# Side-chain swaps in a nanobody directed at a carrier domain-containing protein

The target is a carrier domain-containing protein.

Target sequence: MERNEVLEQLQGIFRSVLNEPELQLNFDMSTNDIDNWDSITNMTIISEIESRYGIHFKMRDIIKSKNVGDMCDVIIRNS

Starting nanobody, numbered sequentially along the chain: QLQLQESGPGLVKPSETLSLTCTVSGGSIIEIGYSWGWIRQPPGKGLEWIGHIDFLGKTKYNPSLENRVTISVDTSKNQFSLKLSSVTAADTAVYYCARNPVRDRDPLGFDYRGQGTLVTVSS

The two are predicted to dock like this:
């Protein structure tokens, strides 16, 4: 599964969960780049990812994921 | 029971960096829905919000201070910190660390606060 393919799928999840239909997601974005992305909405985003890919984010994965790229890498590693 | 404790030097020279650490006990800094912040009270004045951070590293700073402030979190030590650069006598204050709900729009809407530590900026 390619990193760019995962990014495009995450963009859909982020747009839906954050109610940001125009959001253009990139690998370097962090919670500091998106106002509606906080610890509460992050939990919802993670839950959607887990459901869609059939994977589980450990707390360590959540803490270590500093940006969208890191999240993509967790998905690829566990898929 | 959640407790927050400030630590750091009580005296800082002008132009240097003020550095404080808040140690969280009786609770976890990685708890979802909270941010961890710094506030201060200069002598004879009201409380001033400095900024806050959550465990994901999301920060928000008081615009009047933002070019001099860095707040960091260390989840492994259950701690967060303040660095305020280029201090002057105007930065003399009692500094408090605090916990705020992330959805509370009041930057002074903390539900837990430390005892405070006096930091004096003096030659």
């Amino acid at each position: 599964m390619e990193r760019n393919e995962v990014l495009e799928q995450l963009q859909g999840i982020f747009r839906s969960v954050l109610n940001e239909p125009e959001l253009q997601l990139n690998f370097d974005m962090s919670t500091n780049d998106i106002d509606n992305w906080d610890s509460i909405t992050n939990m919802t985003i993670i839950s959607e990812i887990e459901s869609r890919y059939g994977i589980h984010f450990k707390m360590r994965d959540i803490i270590k994921s500093k940006n969208v790229g890191d999240m993509c890498d967790v998905i690829i590693r566990n898929s | 029971q959640l407790q927050l404790q400030e630590s750091g030097p009580g005296l800082v020279k002008p132009s240097e960096t003020l550095s404080l650490t808040c140690t969280v006990s009786g609770g976890s800094i990685i708890e979802i829905g909270y941010s961890w912040g710094w506030i201060r009270q200069p002598p004879g004045k009201g409380l001033e919000w400095i900024g806050h951070i959550d465990f994901l590293g999301k920060t928000k700073y008081n615009p009047s201070l933002e070019n001099r402030v860095t707040i960091s979190v260390d989840t492994s030590k259950n701690q967060f910190s303040l660095k305020l650069s280029s201090v002057t006598a105007a930065d003399t204050a009692v500094y408090y660390c605090a916990r705020n709900p992330v959805r509370d729009r009041d930057p002074l809407g903390f539900d837990y606060r430390g005892q405070g530590t006096l930091v004096t900026v003096s030659s």

All structures and binding outcomes here are computed predictions, not measurements.

## 1. Position 101

With glycine in place of the binder's Pro101, predicted binding is up. Neither residue makes a steady target contact from this CDR3 position, so contacts do not explain the gain, although glycine may let the loop settle more freely. This mutant becomes the parent sequence, against which the next is compared.

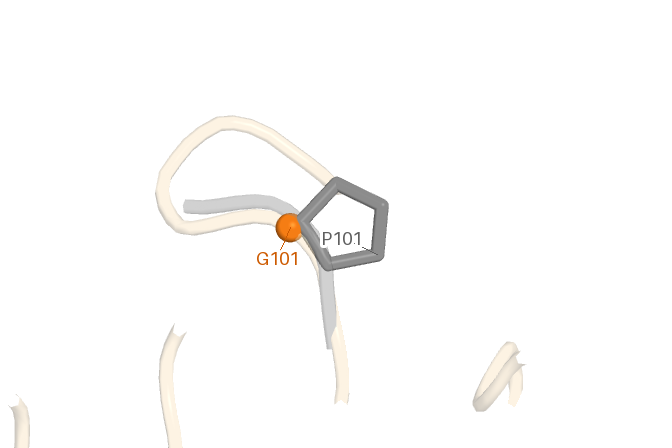
Glycine (orange) in place of Pro101 (gray), with no target residue (blue elsewhere) close enough to draw. These views use one predicted model apiece and draw its polar contacts as dashes; a bond that most other predictions lack is treated as absent in the text.

## 2. Positions 30 and 56

Given glutamate in place of Ile30 and phenylalanine in place of Leu56, the nanobody is expected to bind far worse. In the parent, Ile30 of CDR1 rests against target Met59, and Leu56 of CDR2 against target Thr31, Ser39 and Asn42. The mutant cannot be placed reliably on the target. A charge beside methionine, an oversized ring or both could be responsible, and neither swap is kept.

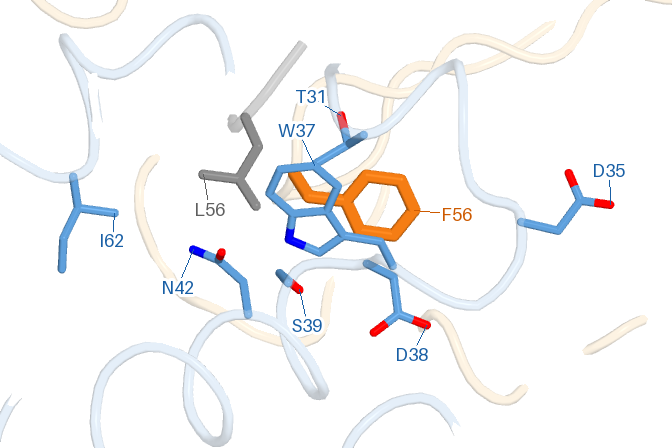
Phenylalanine in place of Leu56, overlaid on the parent pose near target Thr31, Ser39 and Asn42.

## 3. Positions 56 and 57

The prediction for glycine in place of Leu56 and leucine in place of Gly57 is much poorer binding. No dependable complex emerges. The exchange removes the side chain at 56 and may restrict the backbone at 57, which hydrogen-bonds to target Asn32 in the parent. The parent sequence stands.

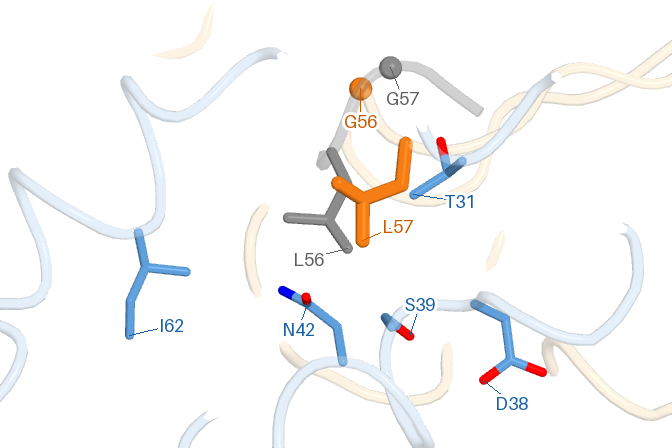
Glycine in place of Leu56 and leucine in place of Gly57, near target Thr31, Ser39 and Asn42.

## 4. Position 33

With leucine in place of Gly33, the modelled complex is more stable. Glycine's backbone hydrogen-bonds to target Ser39, whereas leucine lies against target Ile40. Binder Ile32 takes over the backbone bond while losing its packing against Ser39, and binder Ile30 loses touch with target Met59. The new hydrophobic pairing plausibly outweighs these losses, and Leu33 is carried forward.

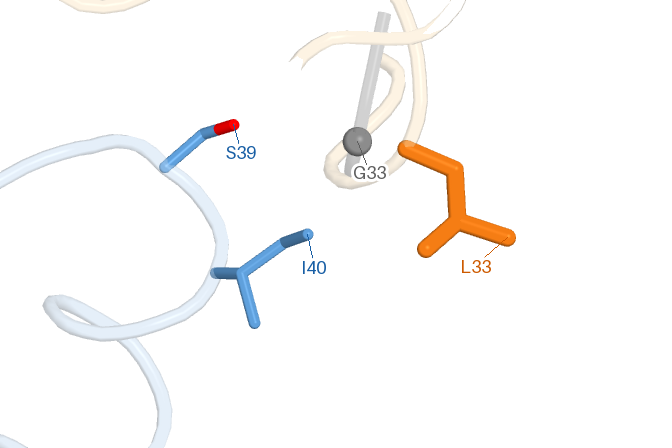
Leucine in place of Gly33, beside target Ser39 and Ile40.

## 5. Position 103

Predicted binding suffers with tyrosine in place of Arg103. The CDR3 arginine forms a salt bridge with target Asp38, while tyrosine offers a neutral hydrogen bond and packing there and still touches Ile40. Binder Asp54 gains contact with target Ser39, but binder Phe55 leaves target Ile63. The lost charge pair or this rearrangement may account for the decline, and Arg103 stays.

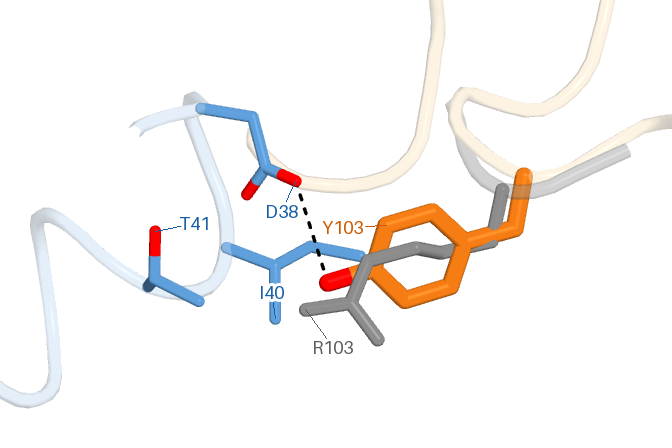
Tyrosine in place of Arg103, beside target Asp38, Ile40 and Thr41.

## 6. Position 32

For tryptophan in place of Ile32, computed binding is down. Tryptophan keeps the backbone bond to target Ser39 and the contact with Met43, and adds packing against Ser39, Met59 and Ile62. Binder Asp54 also bonds to the Ser39 backbone. These gains do not explain the decline, though the large ring may fit with strain. The swap is dropped.

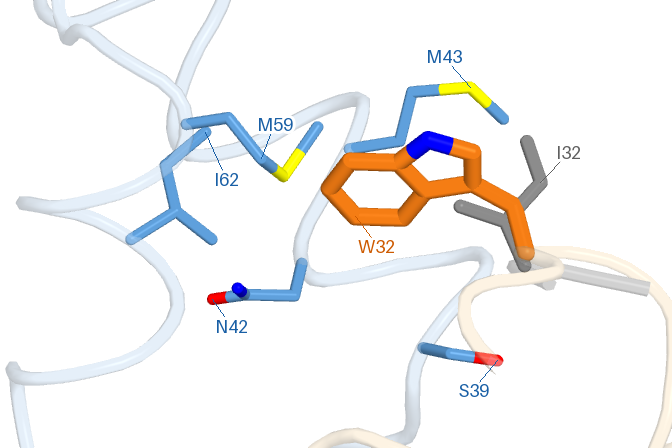
Tryptophan in place of Ile32, among target Ser39, Met43, Met59 and Ile62.

## 7. Positions 56 and 104

Given isoleucine in place of Leu56 and arginine in place of Asp104, the nanobody is predicted to bind better. Leu56 touches target Ser39 and Asn42 in the current parent, and isoleucine, branched nearer the backbone, also reaches Thr31 and Asp38. Binder Asp54 now nestles against target Ser39, hydrogen-bonding to its backbone and side chain. Neither residue at 104 makes a steady contact, although positive charge may suit this acidic target. The two effects cannot be separated, and both swaps enter the parent sequence.

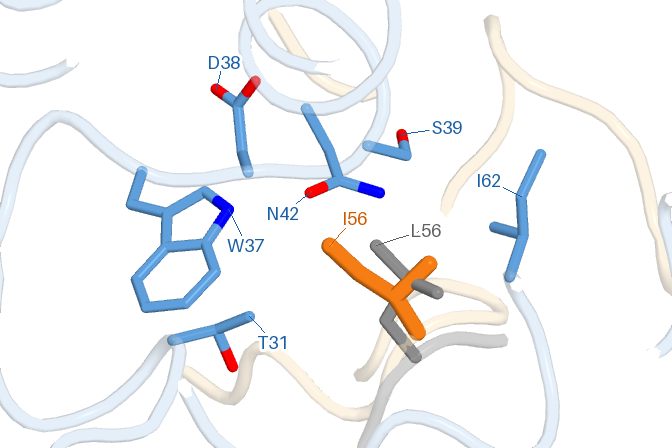
Isoleucine in place of Leu56, among target Thr31, Asp38, Ser39 and Asn42.

## 8. Positions 56 and 103

The computed result for histidine in place of Ile56 and lysine in place of Arg103 is much poorer binding. The mutant has no reliable docked position. Histidine brings a polar ring where isoleucine fits closely, and lysine keeps the charge but may meet target Asp38 differently. Either could contribute, and both are discarded.

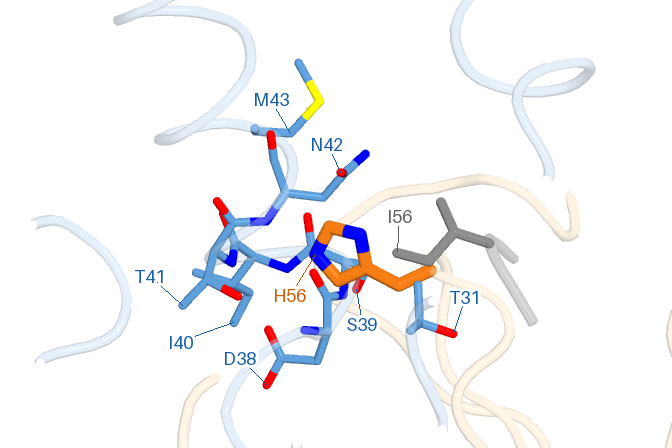
Histidine in place of Ile56, overlaid on the parent pose near target Thr31, Asp38, Ser39 and Asn42.

## 9. Positions 54 and 103

With tyrosine in place of Asp54 and leucine in place of Arg103, the predicted complex is far less stable. Its geometry is uncertain, but the swaps remove both the CDR2 carboxylate that engages target Ser39 and the charge paired with target Asp38. Their shares are unresolved here, and the parent sequence is unchanged.

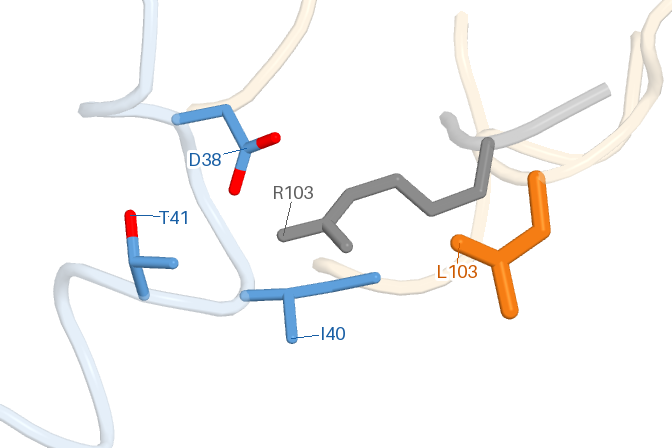
Leucine in place of Arg103, overlaid on the parent pose near target Asp38, Ile40 and Thr41.

## 10. Positions 30 and 58

Modelled binding suffers heavily with glycine in place of Ile30 and serine in place of Lys58. In the parent, Ile30 touches target Met59 and Ile63. Binder Lys58 hydrogen-bonds to the target backbone at Thr31, Ile34 and Asp35, and lies along Thr31, Asn32, Trp37 and Asp38. The replacements are probably too short to do the same, and no convincing complex forms. Neither is kept.

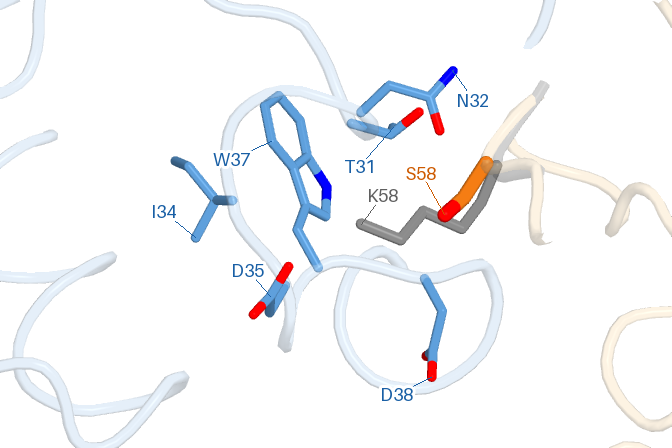
Serine in place of Lys58, overlaid on the parent pose near target Thr31, Ile34, Asp35 and Trp37.

## 11. Position 30

With glycine in place of Ile30 alone, predicted binding is sharply down. This swap is enough to leave the binding mode undefined, so the previous result cannot be assigned to position 58. Lost hydrophobic cover over target Met59 and Ile63 is a likely cause, perhaps with a looser CDR1. Ile30 stays.

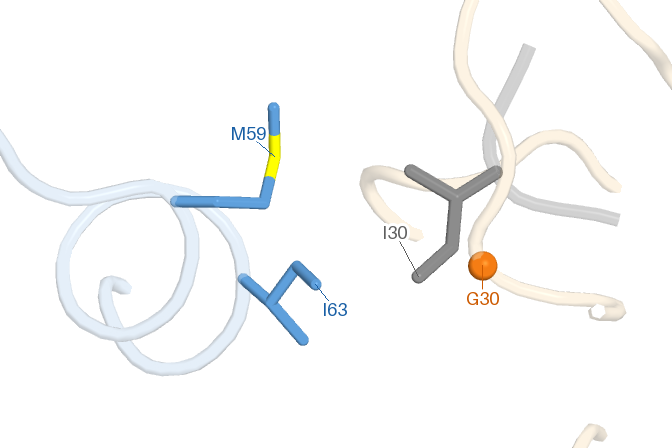
Glycine in place of Ile30, beside target Met59 and Ile63.

## 12. Positions 57 and 58

Given threonines in place of Gly57 and Lys58, the nanobody is expected to bind far worse. No trustworthy arrangement is found. A branched residue at 57 may disturb the backbone bond to target Asn32, while threonine at 58 lacks lysine's reach toward the target's backbone carbonyls. Neither effect is isolated, and both swaps are dropped.

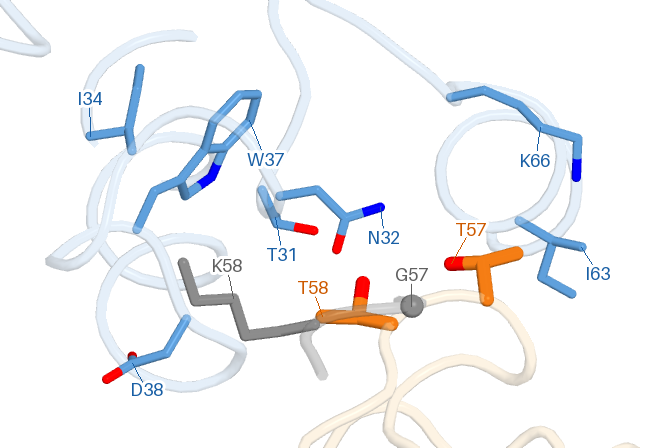
Threonines in place of Gly57 and Lys58, near target Thr31, Asn32, Ile34 and Trp37.

## 13. Position 32

The prediction for threonine in place of Ile32 is essentially unaffected binding. Both residues bond through their backbone to target Ser39 and touch Ile40 and Met43. Their shared compact, branched shape may matter more here than hydrophobicity. The parent sequence retains Ile32.

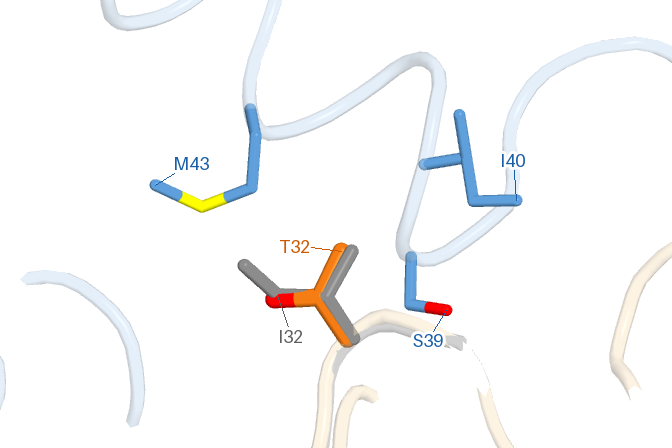
Threonine in place of Ile32, beside target Ser39, Ile40 and Met43.

## 14. Position 56

With methionine in place of Ile56, the modelled complex is less stable. Methionine still touches target Thr31, Ser39 and Asn42 but misses Asp38, and binder Asp54 loses its hydrogen bonds and packing with Ser39. The stiffer isoleucine may help hold that neighbour in position, and it is retained.

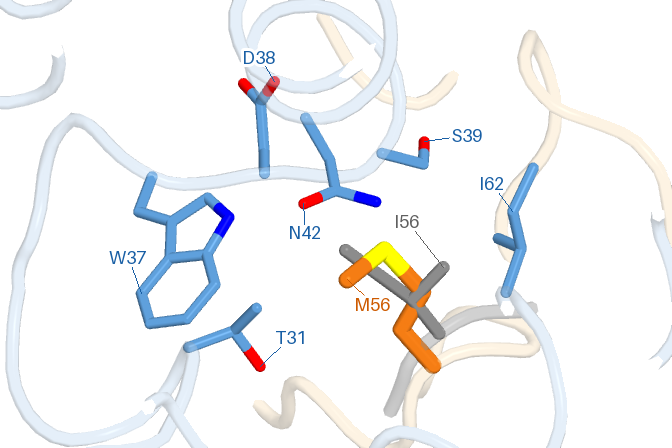
Methionine in place of Ile56, among target Thr31, Asp38, Ser39 and Asn42.

## 15. Position 54

Predicted binding suffers severely with alanine in place of Asp54. Alanine's methyl group cannot form aspartate's hydrogen bonds to target Ser39, and the mutant has no well-defined place on the target. This suggests that the bonds anchor the parent complex. Asp54 stays.

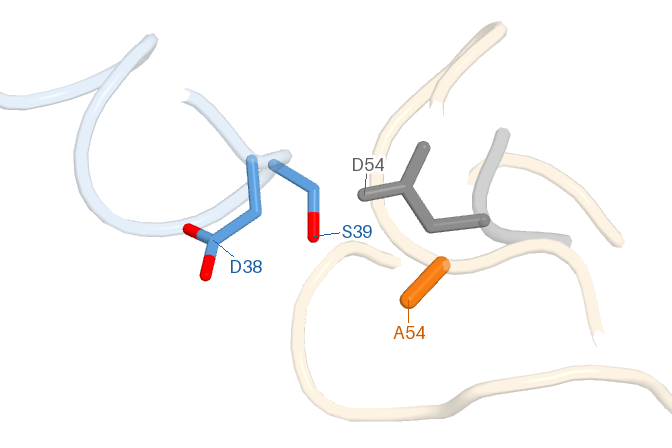
Alanine in place of Asp54, overlaid on the parent pose near target Asp38 and Ser39.

## 16. Positions 33 and 103

For phenylalanine in place of Leu33 and serine in place of Arg103, computed binding is about flat. Phenylalanine covers target Ile40 as leucine does, while serine gives up the salt bridge to target Asp38 and makes no lasting contact. Either the bridge is dispensable or the ring compensates for its loss. The parent sequence stands.

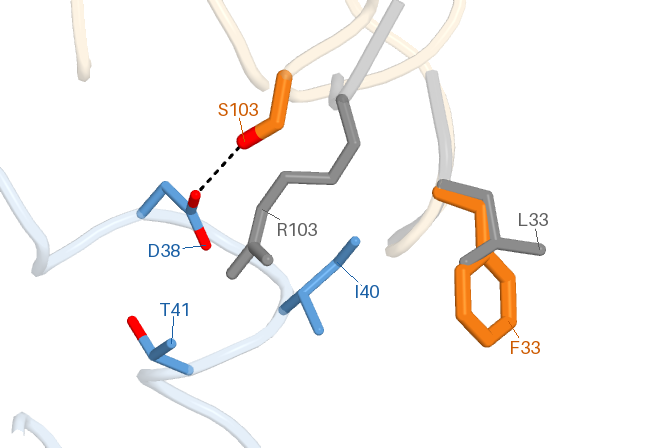
Phenylalanine in place of Leu33 and serine in place of Arg103, near target Asp38, Ile40 and Thr41.

## 17. Position 54

Given serine in place of Asp54, the nanobody is predicted to bind far worse. Although serine can hydrogen-bond, no reliable complex results. Together with the alanine mutant, this suggests that engaging target Ser39 takes the reach or charge of a carboxylate. The swap is not kept.

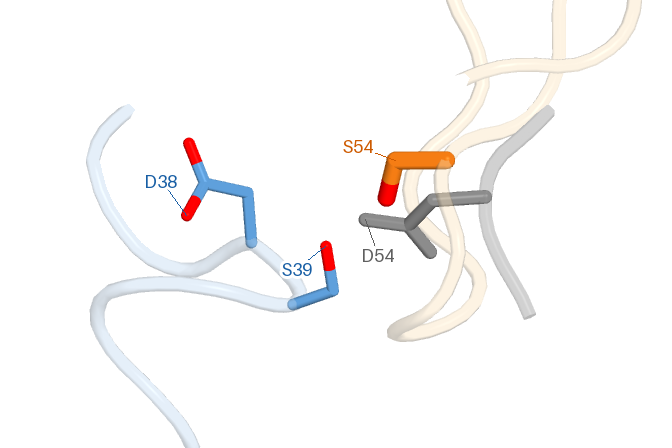
Serine in place of Asp54, overlaid on the parent pose near target Asp38 and Ser39.

## Final design and target preferences

The best design is mutant 7, which carries Leu33, Ile56, Gly101 and Arg104. Its interface is modelled with confidence, and its predicted binding is far better than that of the starting nanobody.

Final sequence: QLQLQESGPGLVKPSETLSLTCTVSGGSIIEILYSWGWIRQPPGKGLEWIGHIDFIGKTKYNPSLENRVTISVDTSKNQFSLKLSSVTAADTAVYYCARNGVRRRDPLGFDYRGQGTLVTVSS

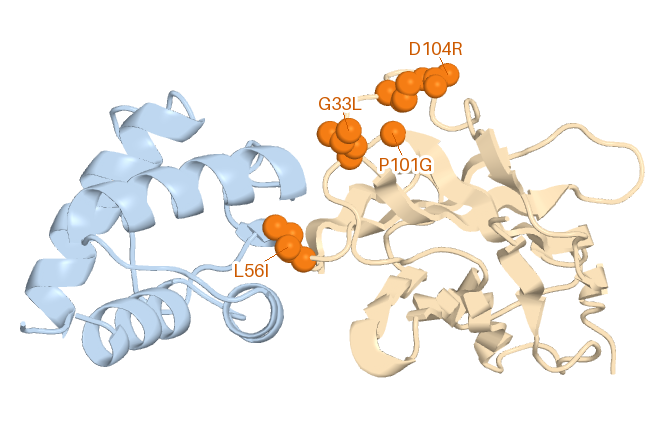
The final complex, with the target pale blue, the binder pale orange and side chains that differ from the start as orange spheres.

The predictions favor a binder whose CDR2 closely matches the target from Thr31 to Asn42. This means aspartate at 54 to bond with target Ser39, and isoleucine rather than methionine at 56. The favored loop also keeps Gly57 and Thr59 bonded to target Asn32 and the long Lys58 reaching the target backbone, although none of these three is tested alone.

In CDR1, the predictions favor hydrophobic side chains at 30, against target Met59 and Ile63, and at 33, against target Ile40, with a compact branched residue at 32. In CDR3, they favor glycine over proline at 101 and arginine over tyrosine at 103, though the salt bridge to target Asp38 may not be essential. They argue against removing the carboxylate at 54, stripping the side chain from 30 or placing tryptophan at 32, where added contact comes with weaker predicted binding.